# Varying a nanobody against ribosomal protein bS6

The target was small ribosomal subunit protein bS6 from Treponema denticola.

Target sequence: MRNYELMTVFPVEEDLYKPGIDALHSILADFGVQIKSEEPFGDRDLAYEIKKKTKGRYVLFNIEADPAKMIELDKRFKLITQMLTYLFVRLED

Starting nanobody, numbered sequentially along the chain: EVQLVESGGGVVQPGGSLRLSCAASGFTFPPLFWYWYRQAAGIERELIASIIFGEVTNYVKSVKGRFTISRDNSENTMYLQMNSLRAEDTGLYYCATVTHLPGESFGEIHWGQGTLVTVSS

In silico complex, binder last:
């Protein structure tokens, strides 16, 4: 198990945000990922348009996850149509 | 390519202040994730402060209220203002940042060399 920061960006519209973050939580649970914290970072303008959106809702997660599962977790994240983008950062060994 | 240079460390008496700087260069996109770590002798490096998007700050309990992380909006420079310094703050202070290529799902962390802070009477 290793610590990651996971920055996620969702649409600001509630009828898109809620299914998106619910799908994210479900996938994290399926992979045995422990959520150490989940912090809303607010709604912000995007530097460029993503999936026809110009604004995004940012949520920062601090998680513990098995590094061997991260590539498959990434593949599952790419299927979340309501999530605009995301980034995993491994902070420490 | 990516380089981080810390400065501002030194020797200070308990209760004193220091301001650390971290200048970053060689990145393709402006870093969004900035961190300060410190390492005392014989102990693992610990995260003490973070600033994300120049706005959202986090601190560990031992420095909260005494240290302030900030970023210059016009430069790729991060600061750590350290007030009310204590002997237990003695250590090597590192900055770190994350670079990310467009379309990639994983960022790469980069480290500075460290700047020494010594708090002694």
């Amino acid at each position: 198990m290793r610590n990651y920061e996971l920055m996620t960006v969702f649409p600001v519209e509630e009828d898109l945000y809620k299914p998106g973050i619910d799908a994210l939580h479900s996938i994290l649970a399926d992979f045995g990922v422990q959520i150490k914290s989940e912090e809303p970072f607010g709604d912000r303008d995007l530097a460029y348009e993503i999936k026809k959106k110009t604004k995004g809702r940012y949520v920062l997660f601090n998680i513990e996850a098995d590094p061997a599962k991260m590539i498959e977790l990434d593949k599952r994240f790419k299927l979340i149509t309501q999530m605009l983008t995301y980034l995993f950062v491994r902070l420490e060994d | 390519e990516v380089q981080l240079v810390e400065s501002g460390g030194g020797v200070v008496q308990p209760g004193g202040s220091l301001r650390l700087s971290c200048a970053a260069s060689g990145f393709t996109f402006p870093p969004l994730f900035w961190y300060w770590y410190r390492q005392a002798a014989g102990i693992e490096r610990e995260l003490i402060a973070s600033i994300i998007f120049g706005e959202v700050t986090n601190y560990v309990k031992s420095v909260k209220g005494r240290f302030t992380i900030s970023r210059d909006n016009s430069e790729n420079t991060m600061y750590l203002q350290m007030n009310s310094l204590r002997a237990e703050d003695t250590g090597l202070y590192y900055c770190a940042t994350v670079t990310h290529l467009p379309g990639e799902s994983f960022g790469e962390i980069h480290w500075g060399q460290g700047t020494l802070v010594t708090v002694s009477s």

All structures and binding changes came from a model's assessment of each predicted interface, not from measurements.

## Round 1: S105->Y + G107->L

In the binder's CDR3, S105 hydrogen-bonded to target D74, K78 and Y86, and both S105 and G107 paired with the backbone of target F88. With tyrosine and leucine there, the model rated binding far less likely, so the start remained the parent. No reliable pose emerged; larger side chains may have crowded the backbone pairing.

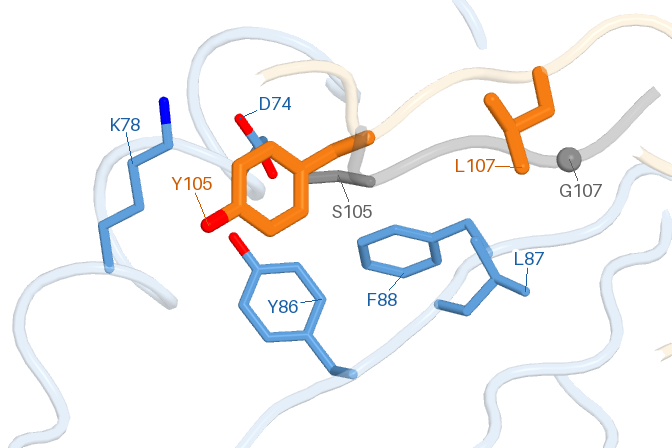
S105->Y + G107->L near target D74, K78, Y86 and F88, with old side chains gray, new ones orange and target residues blue. Throughout, dashed lines are the polar contacts of just the one model drawn; the text goes by what most predictions agree on, which may be fewer bonds.

## Round 2: N58->R + S105->W

Arginine replaced CDR2's N58, a hydrogen-bond partner of target E39, and tryptophan replaced S105. Predicted binding became less likely. The complex was too uncertain to interpret, though tryptophan would hardly reproduce serine's compact polar contacts.

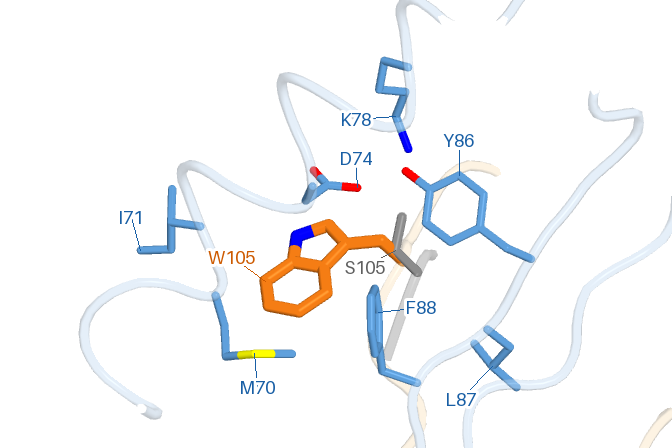
S105->W beside target D74, K78, Y86 and F88.

## Round 3: G54->D + V56->L

In CDR2, G54 had no stable target contact, while V56 rested on target F41. The variant was far more likely to bind, by the model, and became the parent.

L56 reached target L60 as well as F41, whereas D54 found no steady partner. Binder E55 also met F41, and framework Y37 and R45 engaged the target's L91 backbone and D93, respectively. Fuller hydrophobic coverage or a changed loop shape could have helped; neither mutation was tested alone.

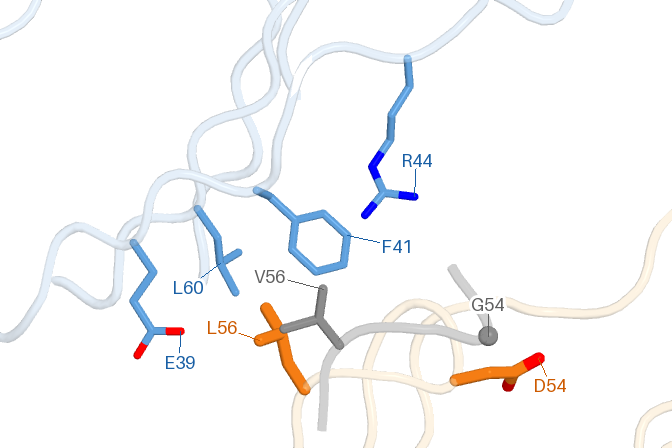
G54->D + V56->L near target E39, F41, R44 and L60.

## Round 4: L56->N + H100->S + P102->I + G103->Q

Binder L56 covered target F41 and L60; in CDR3, H100 lay against target L87, while P102 and G103 grazed Y48 and K78. Replacing all four made binding much less likely in the model. N56 kept F41 and hydrogen-bonded to target E39 but lost L60, and S100 scarcely reached L87. Lost packing may have outweighed the new bond.

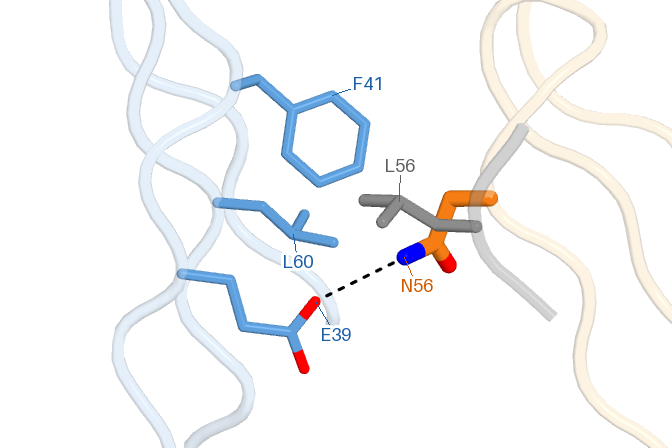
L56->N beside target E39, F41 and L60.

## Round 5: F53->W + E55->Q

CDR2's F53 nestled against target M7, F41 and Y58, and E55 formed a salt bridge with target R44. The predicted chance of binding fell sharply. W53 contacted R44 and Y58 but left M7 and F41, suggesting a poor fit for the larger ring, and neutral Q55 could not keep the bridge.

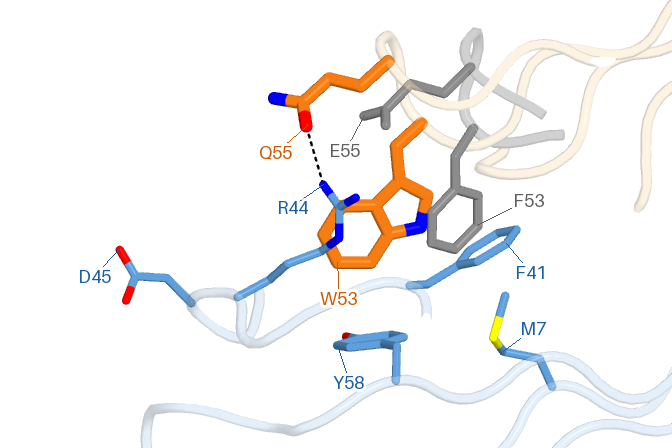
F53->W + E55->Q among target M7, F41, R44 and Y58.

## Round 6: I109->W

CDR3's I109 only brushed target R90. With tryptophan there, the model judged binding more likely, and this variant became the parent. W109 lay across target V89 and L91 and hydrogen-bonded to the R90 backbone. Its broad ring and NH donor probably suited this stretch, offsetting the loss of the binder's Y37 and R45 contacts.

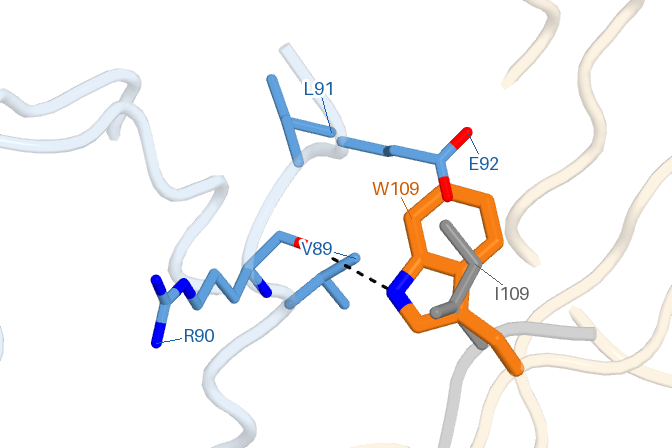
I109->W alongside target V89, R90 and L91.

## Round 7: F53->W + F106->V

Binder F53 touched target M7, F41, R44 and Y58, while CDR3's F106 sat against M70, D74 and F88. The double mutant was much less likely to bind, by the model, and could not be placed confidently. Valine may have underfilled the space between target helix and strand, though W53 could also have contributed.

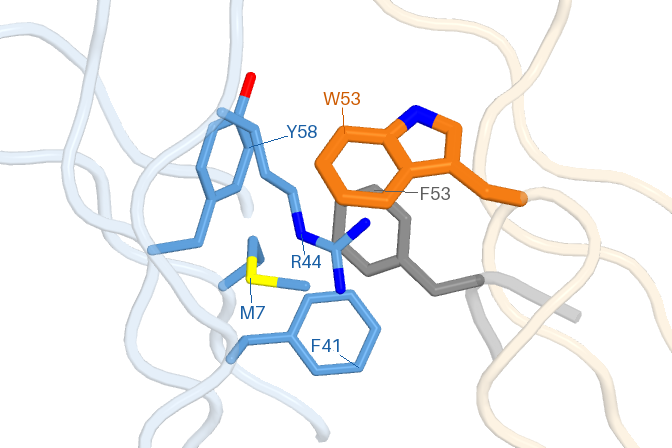
F53->W near target M7, F41, R44 and Y58.

## Round 8: F33->Y + Y35->M + E55->Y + G107->V

In CDR1, F33 contacted target E5, M7, L60 and V89, and Y35 hydrogen-bonded to E5. Binder E55 paired with target R44, and G107 with the F88 backbone. The model found binding far less likely after these mutations. Without a dependable pose the cause stayed unclear, although both Y35's hydroxyl and E55's charge were gone.

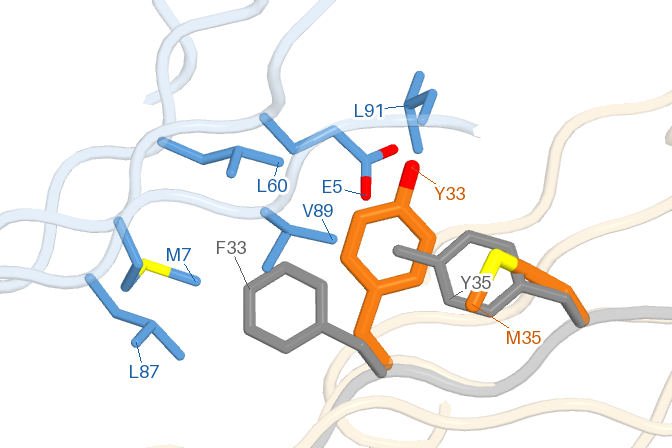
F33->Y + Y35->M, overlaid on the parent's pose, near target E5, M7, V89 and L91.

## Round 9: F53->L + E55->V + L56->R + W109->Y

Binder F53, E55 and L56 covered the area around target F41 and R44, while W109 spanned target V89 to L91. This combination was predicted to be less likely to bind. R56 gained a salt bridge to target E39, but V55 lost the one to R44, L53 left Y58, and Y109 left L91. The smaller side chains apparently surrendered more than arginine added.

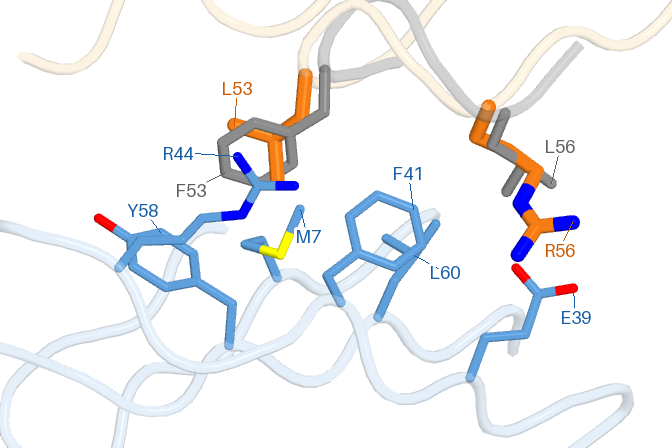
F53->L + L56->R near target M7, E39, F41 and Y58.

## Round 10: I52->Y + F53->Q + E55->L + V98->M

CDR2's I52, F53 and E55 engaged the target's F41 and R44 patch, and CDR3's V98 touched target V89. The modelled likelihood of binding dropped steeply. No trustworthy arrangement was found, so reshuffled polar and hydrophobic groups in CDR2 were only a possible cause.

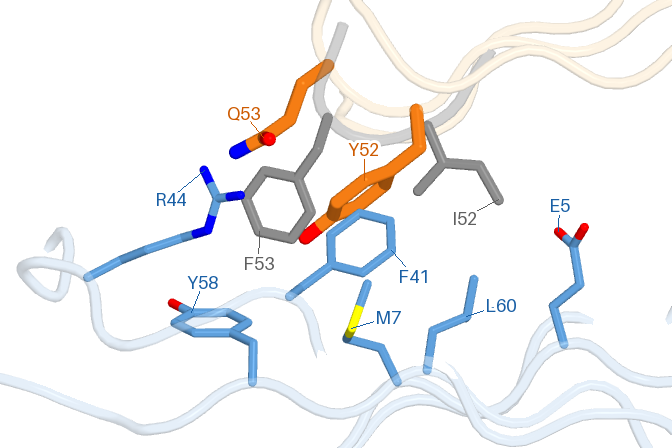
I52->Y + F53->Q, overlaid on the parent's pose, near target M7, F41, R44 and Y58.

## Round 11: E104->L

CDR3's E104 made only glancing contact with target Y86 and L87. Leucine left the nanobody less likely to bind, by the model. L104 stayed equally peripheral, so local contacts did not explain the result; farther away, binder F29 lost target A47 and binder F33 lost L60.

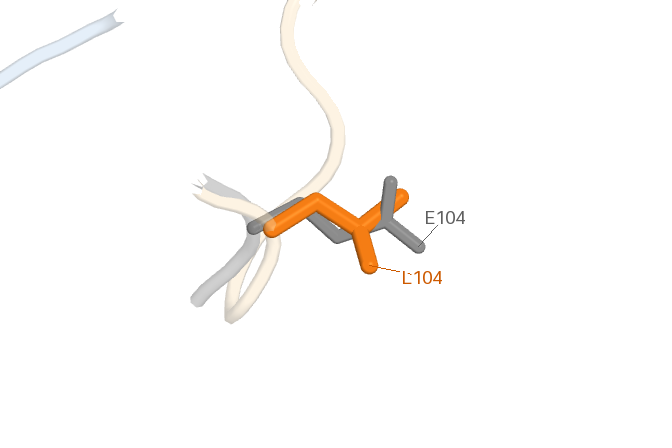
E104->L, with no target residue close enough to draw.

## Round 12: F53->E + H100->Y

Binder F53 met target M7, F41, R44 and Y58, and H100 leaned on target L87. The model put this variant's chance of binding below the parent's. Y100 kept L87, while E53 formed a salt bridge with R44 but lost M7 and Y58. A charge pair seemed a poor substitute for aromatic packing.

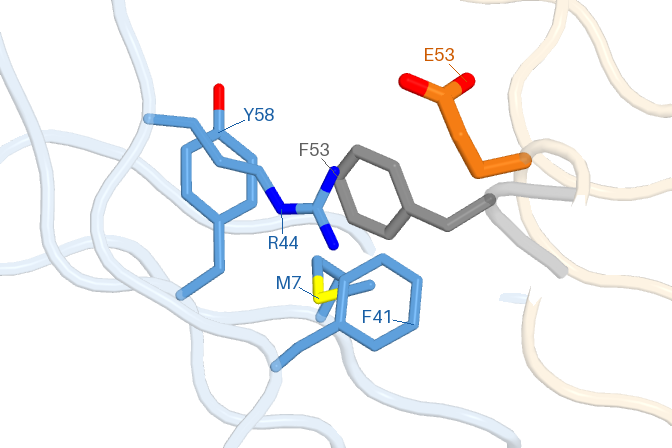
F53->E among target M7, F41, R44 and Y58.

## Round 13: I52->Y + S105->Y

Tyrosines replaced binder I52, which touched target F41, and S105, which bonded to target D74, K78 and Y86. Binding became far less likely in the prediction. Y52 added a hydrogen bond to target E5, and Y105 retained the F88 backbone pairing but lost serine's other hydrogen bonds. That loss, or bulk at position 52, may have been responsible.

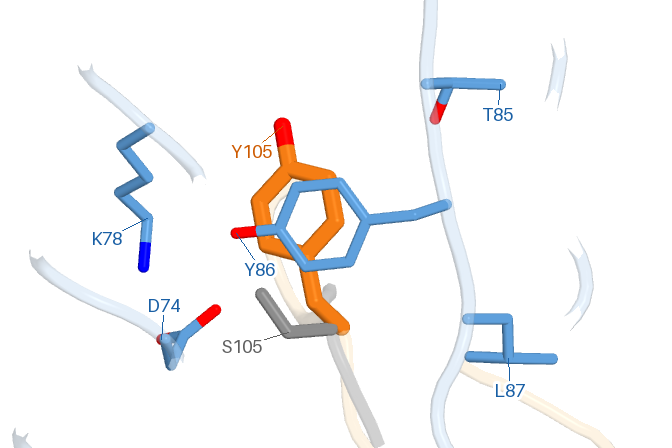
S105->Y beside target D74, K78 and Y86.

## Round 14: L56->V + T99->S + L101->G + E104->L

Binder L56 rested on target E39 and F41. In CDR3, T99 and L101 lacked steady contacts, and E104 skimmed target Y86 and L87. By the model, the variant was more likely to bind, and it became the parent.

V56 had no lasting contact, but binder E55 and T57 settled onto target F41. S99, G101 and L104 only grazed the target. Since E104->L had been unfavorable alone and V56 reversed an earlier mutation, the gain may have reflected combined loop adjustments.

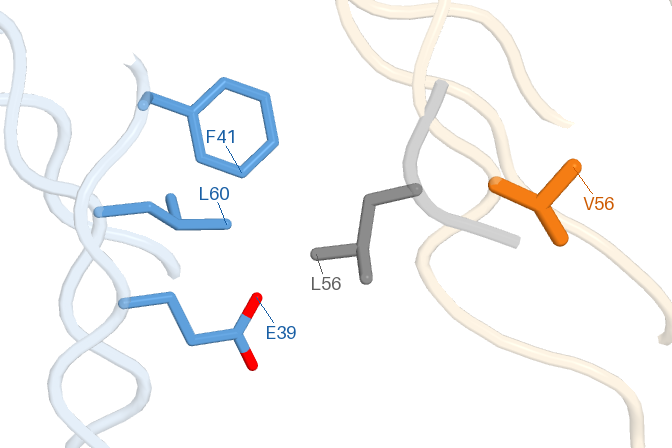
L56->V near target E39, F41 and L60.

## Round 15: I52->F

Binder I52 now sat against target F41 and L60. Phenylalanine alone made predicted binding far less likely. F52 kept F41 but traded L60 for target M7, while binder E55 moved from F41 to a salt bridge with R44. The ring probably disturbed packing that suited branched isoleucine.

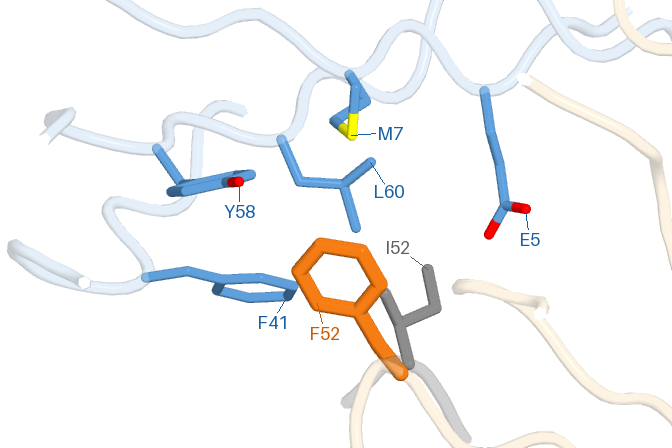
I52->F among target M7, F41 and L60.

## Round 16: S105->T + W109->L

Binder S105 hydrogen-bonded to target D74 and K78, and W109 engaged target V89, R90 and L91. The model considered the mutant much less likely to bind. T105 lost the K78 bond, and L109 retained only V89. Keeping a hydroxyl and a hydrophobe apparently did not suffice without the original shapes.

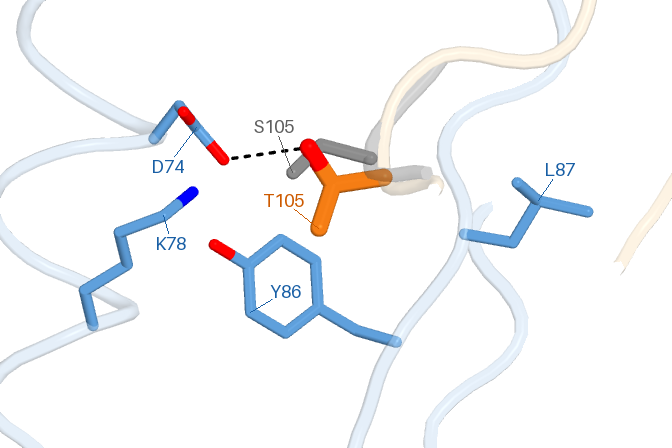
S105->T beside target D74, K78 and Y86.

## Round 17: F29->M + Y35->M

In CDR1, F29 lay against target Y48, and Y35 hydrogen-bonded to target E5. Two methionines greatly lowered the predicted likelihood of binding. The pose was uncertain, but flexible methionine plausibly replaced neither the rings' packing nor tyrosine's hydroxyl.

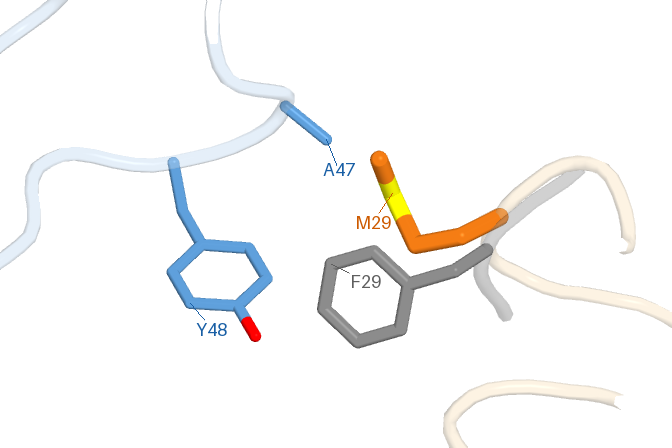
F29->M, overlaid on the parent's pose, near target A47 and Y48.

## Round 18: E55->R + T57->L + G101->E + W109->I

Binder E55 and T57 touched target F41, G101 brushed target Y48, and W109 covered target V89 and L91. Binding came out less likely in the model. R55 bonded to the target's P40 backbone but approached positively charged R44, L57 shifted to target L60, and E101 had no steady partner. I109 merely grazed target R90. Charge repulsion and the missing tryptophan were plausible costs.

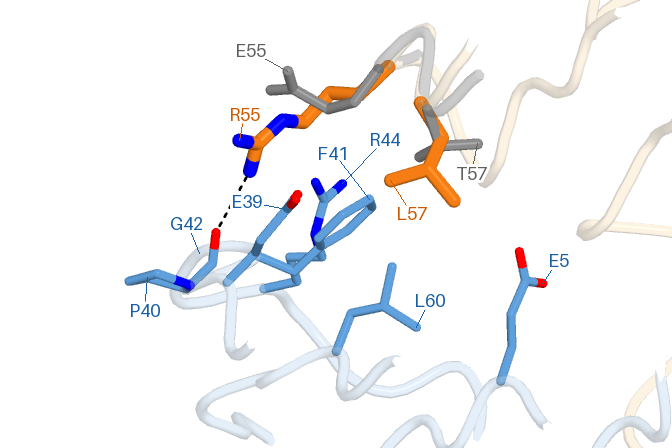
E55->R + T57->L near target P40, F41, R44 and L60.

## The resulting design: G54->D + T99->S + L101->G + E104->L + I109->W

The round 14 variant ranked best overall. By the model, it was far more likely to bind than the start, with a confidently predicted interface.

Final sequence: EVQLVESGGGVVQPGGSLRLSCAASGFTFPPLFWYWYRQAAGIERELIASIIFDEVTNYVKSVKGRFTISRDNSENTMYLQMNSLRAEDTGLYYCATVSHGPGLSFGEWHWGQGTLVTVSS

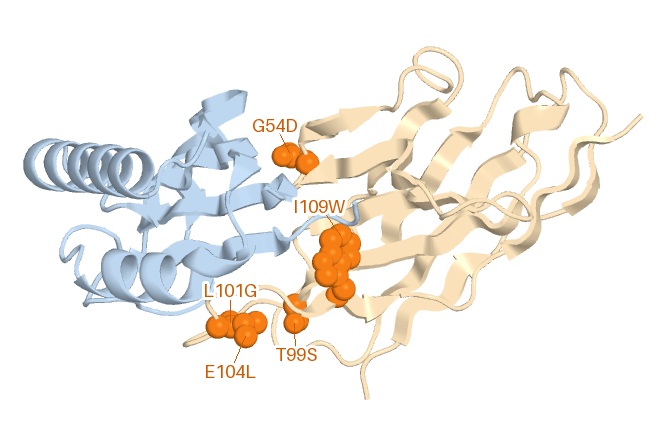
The final complex, with the target pale blue, the binder pale orange and side chains that differ from the start as orange spheres.

## What this target wants from a binder

The predictions favored a CDR3 running along the target's Y86 to R90 strand. Small binder S105 and G107 paired with the F88 backbone, with serine also bonding to target D74 and K78. Binder F106 fitted between helix and strand, and W109, the only mutation favorable in isolation, covered target V89 and L91.

Around target F41, the model preferred branched, aliphatic I52 and aromatic F53 in the binder, with glutamate at 55 near target R44. In CDR1, it favored keeping aromatic F29, F33 and Y35, the last bonding to target E5.

The clearest thing to avoid was an aromatic ring at binder position 52. Variants that enlarged 105 or 107, replaced F53 or Y35, or shrank 106 or 109 also ranked lower, though always with accompanying mutations. New salt bridges did not rescue predicted binding when aromatic packing was lost.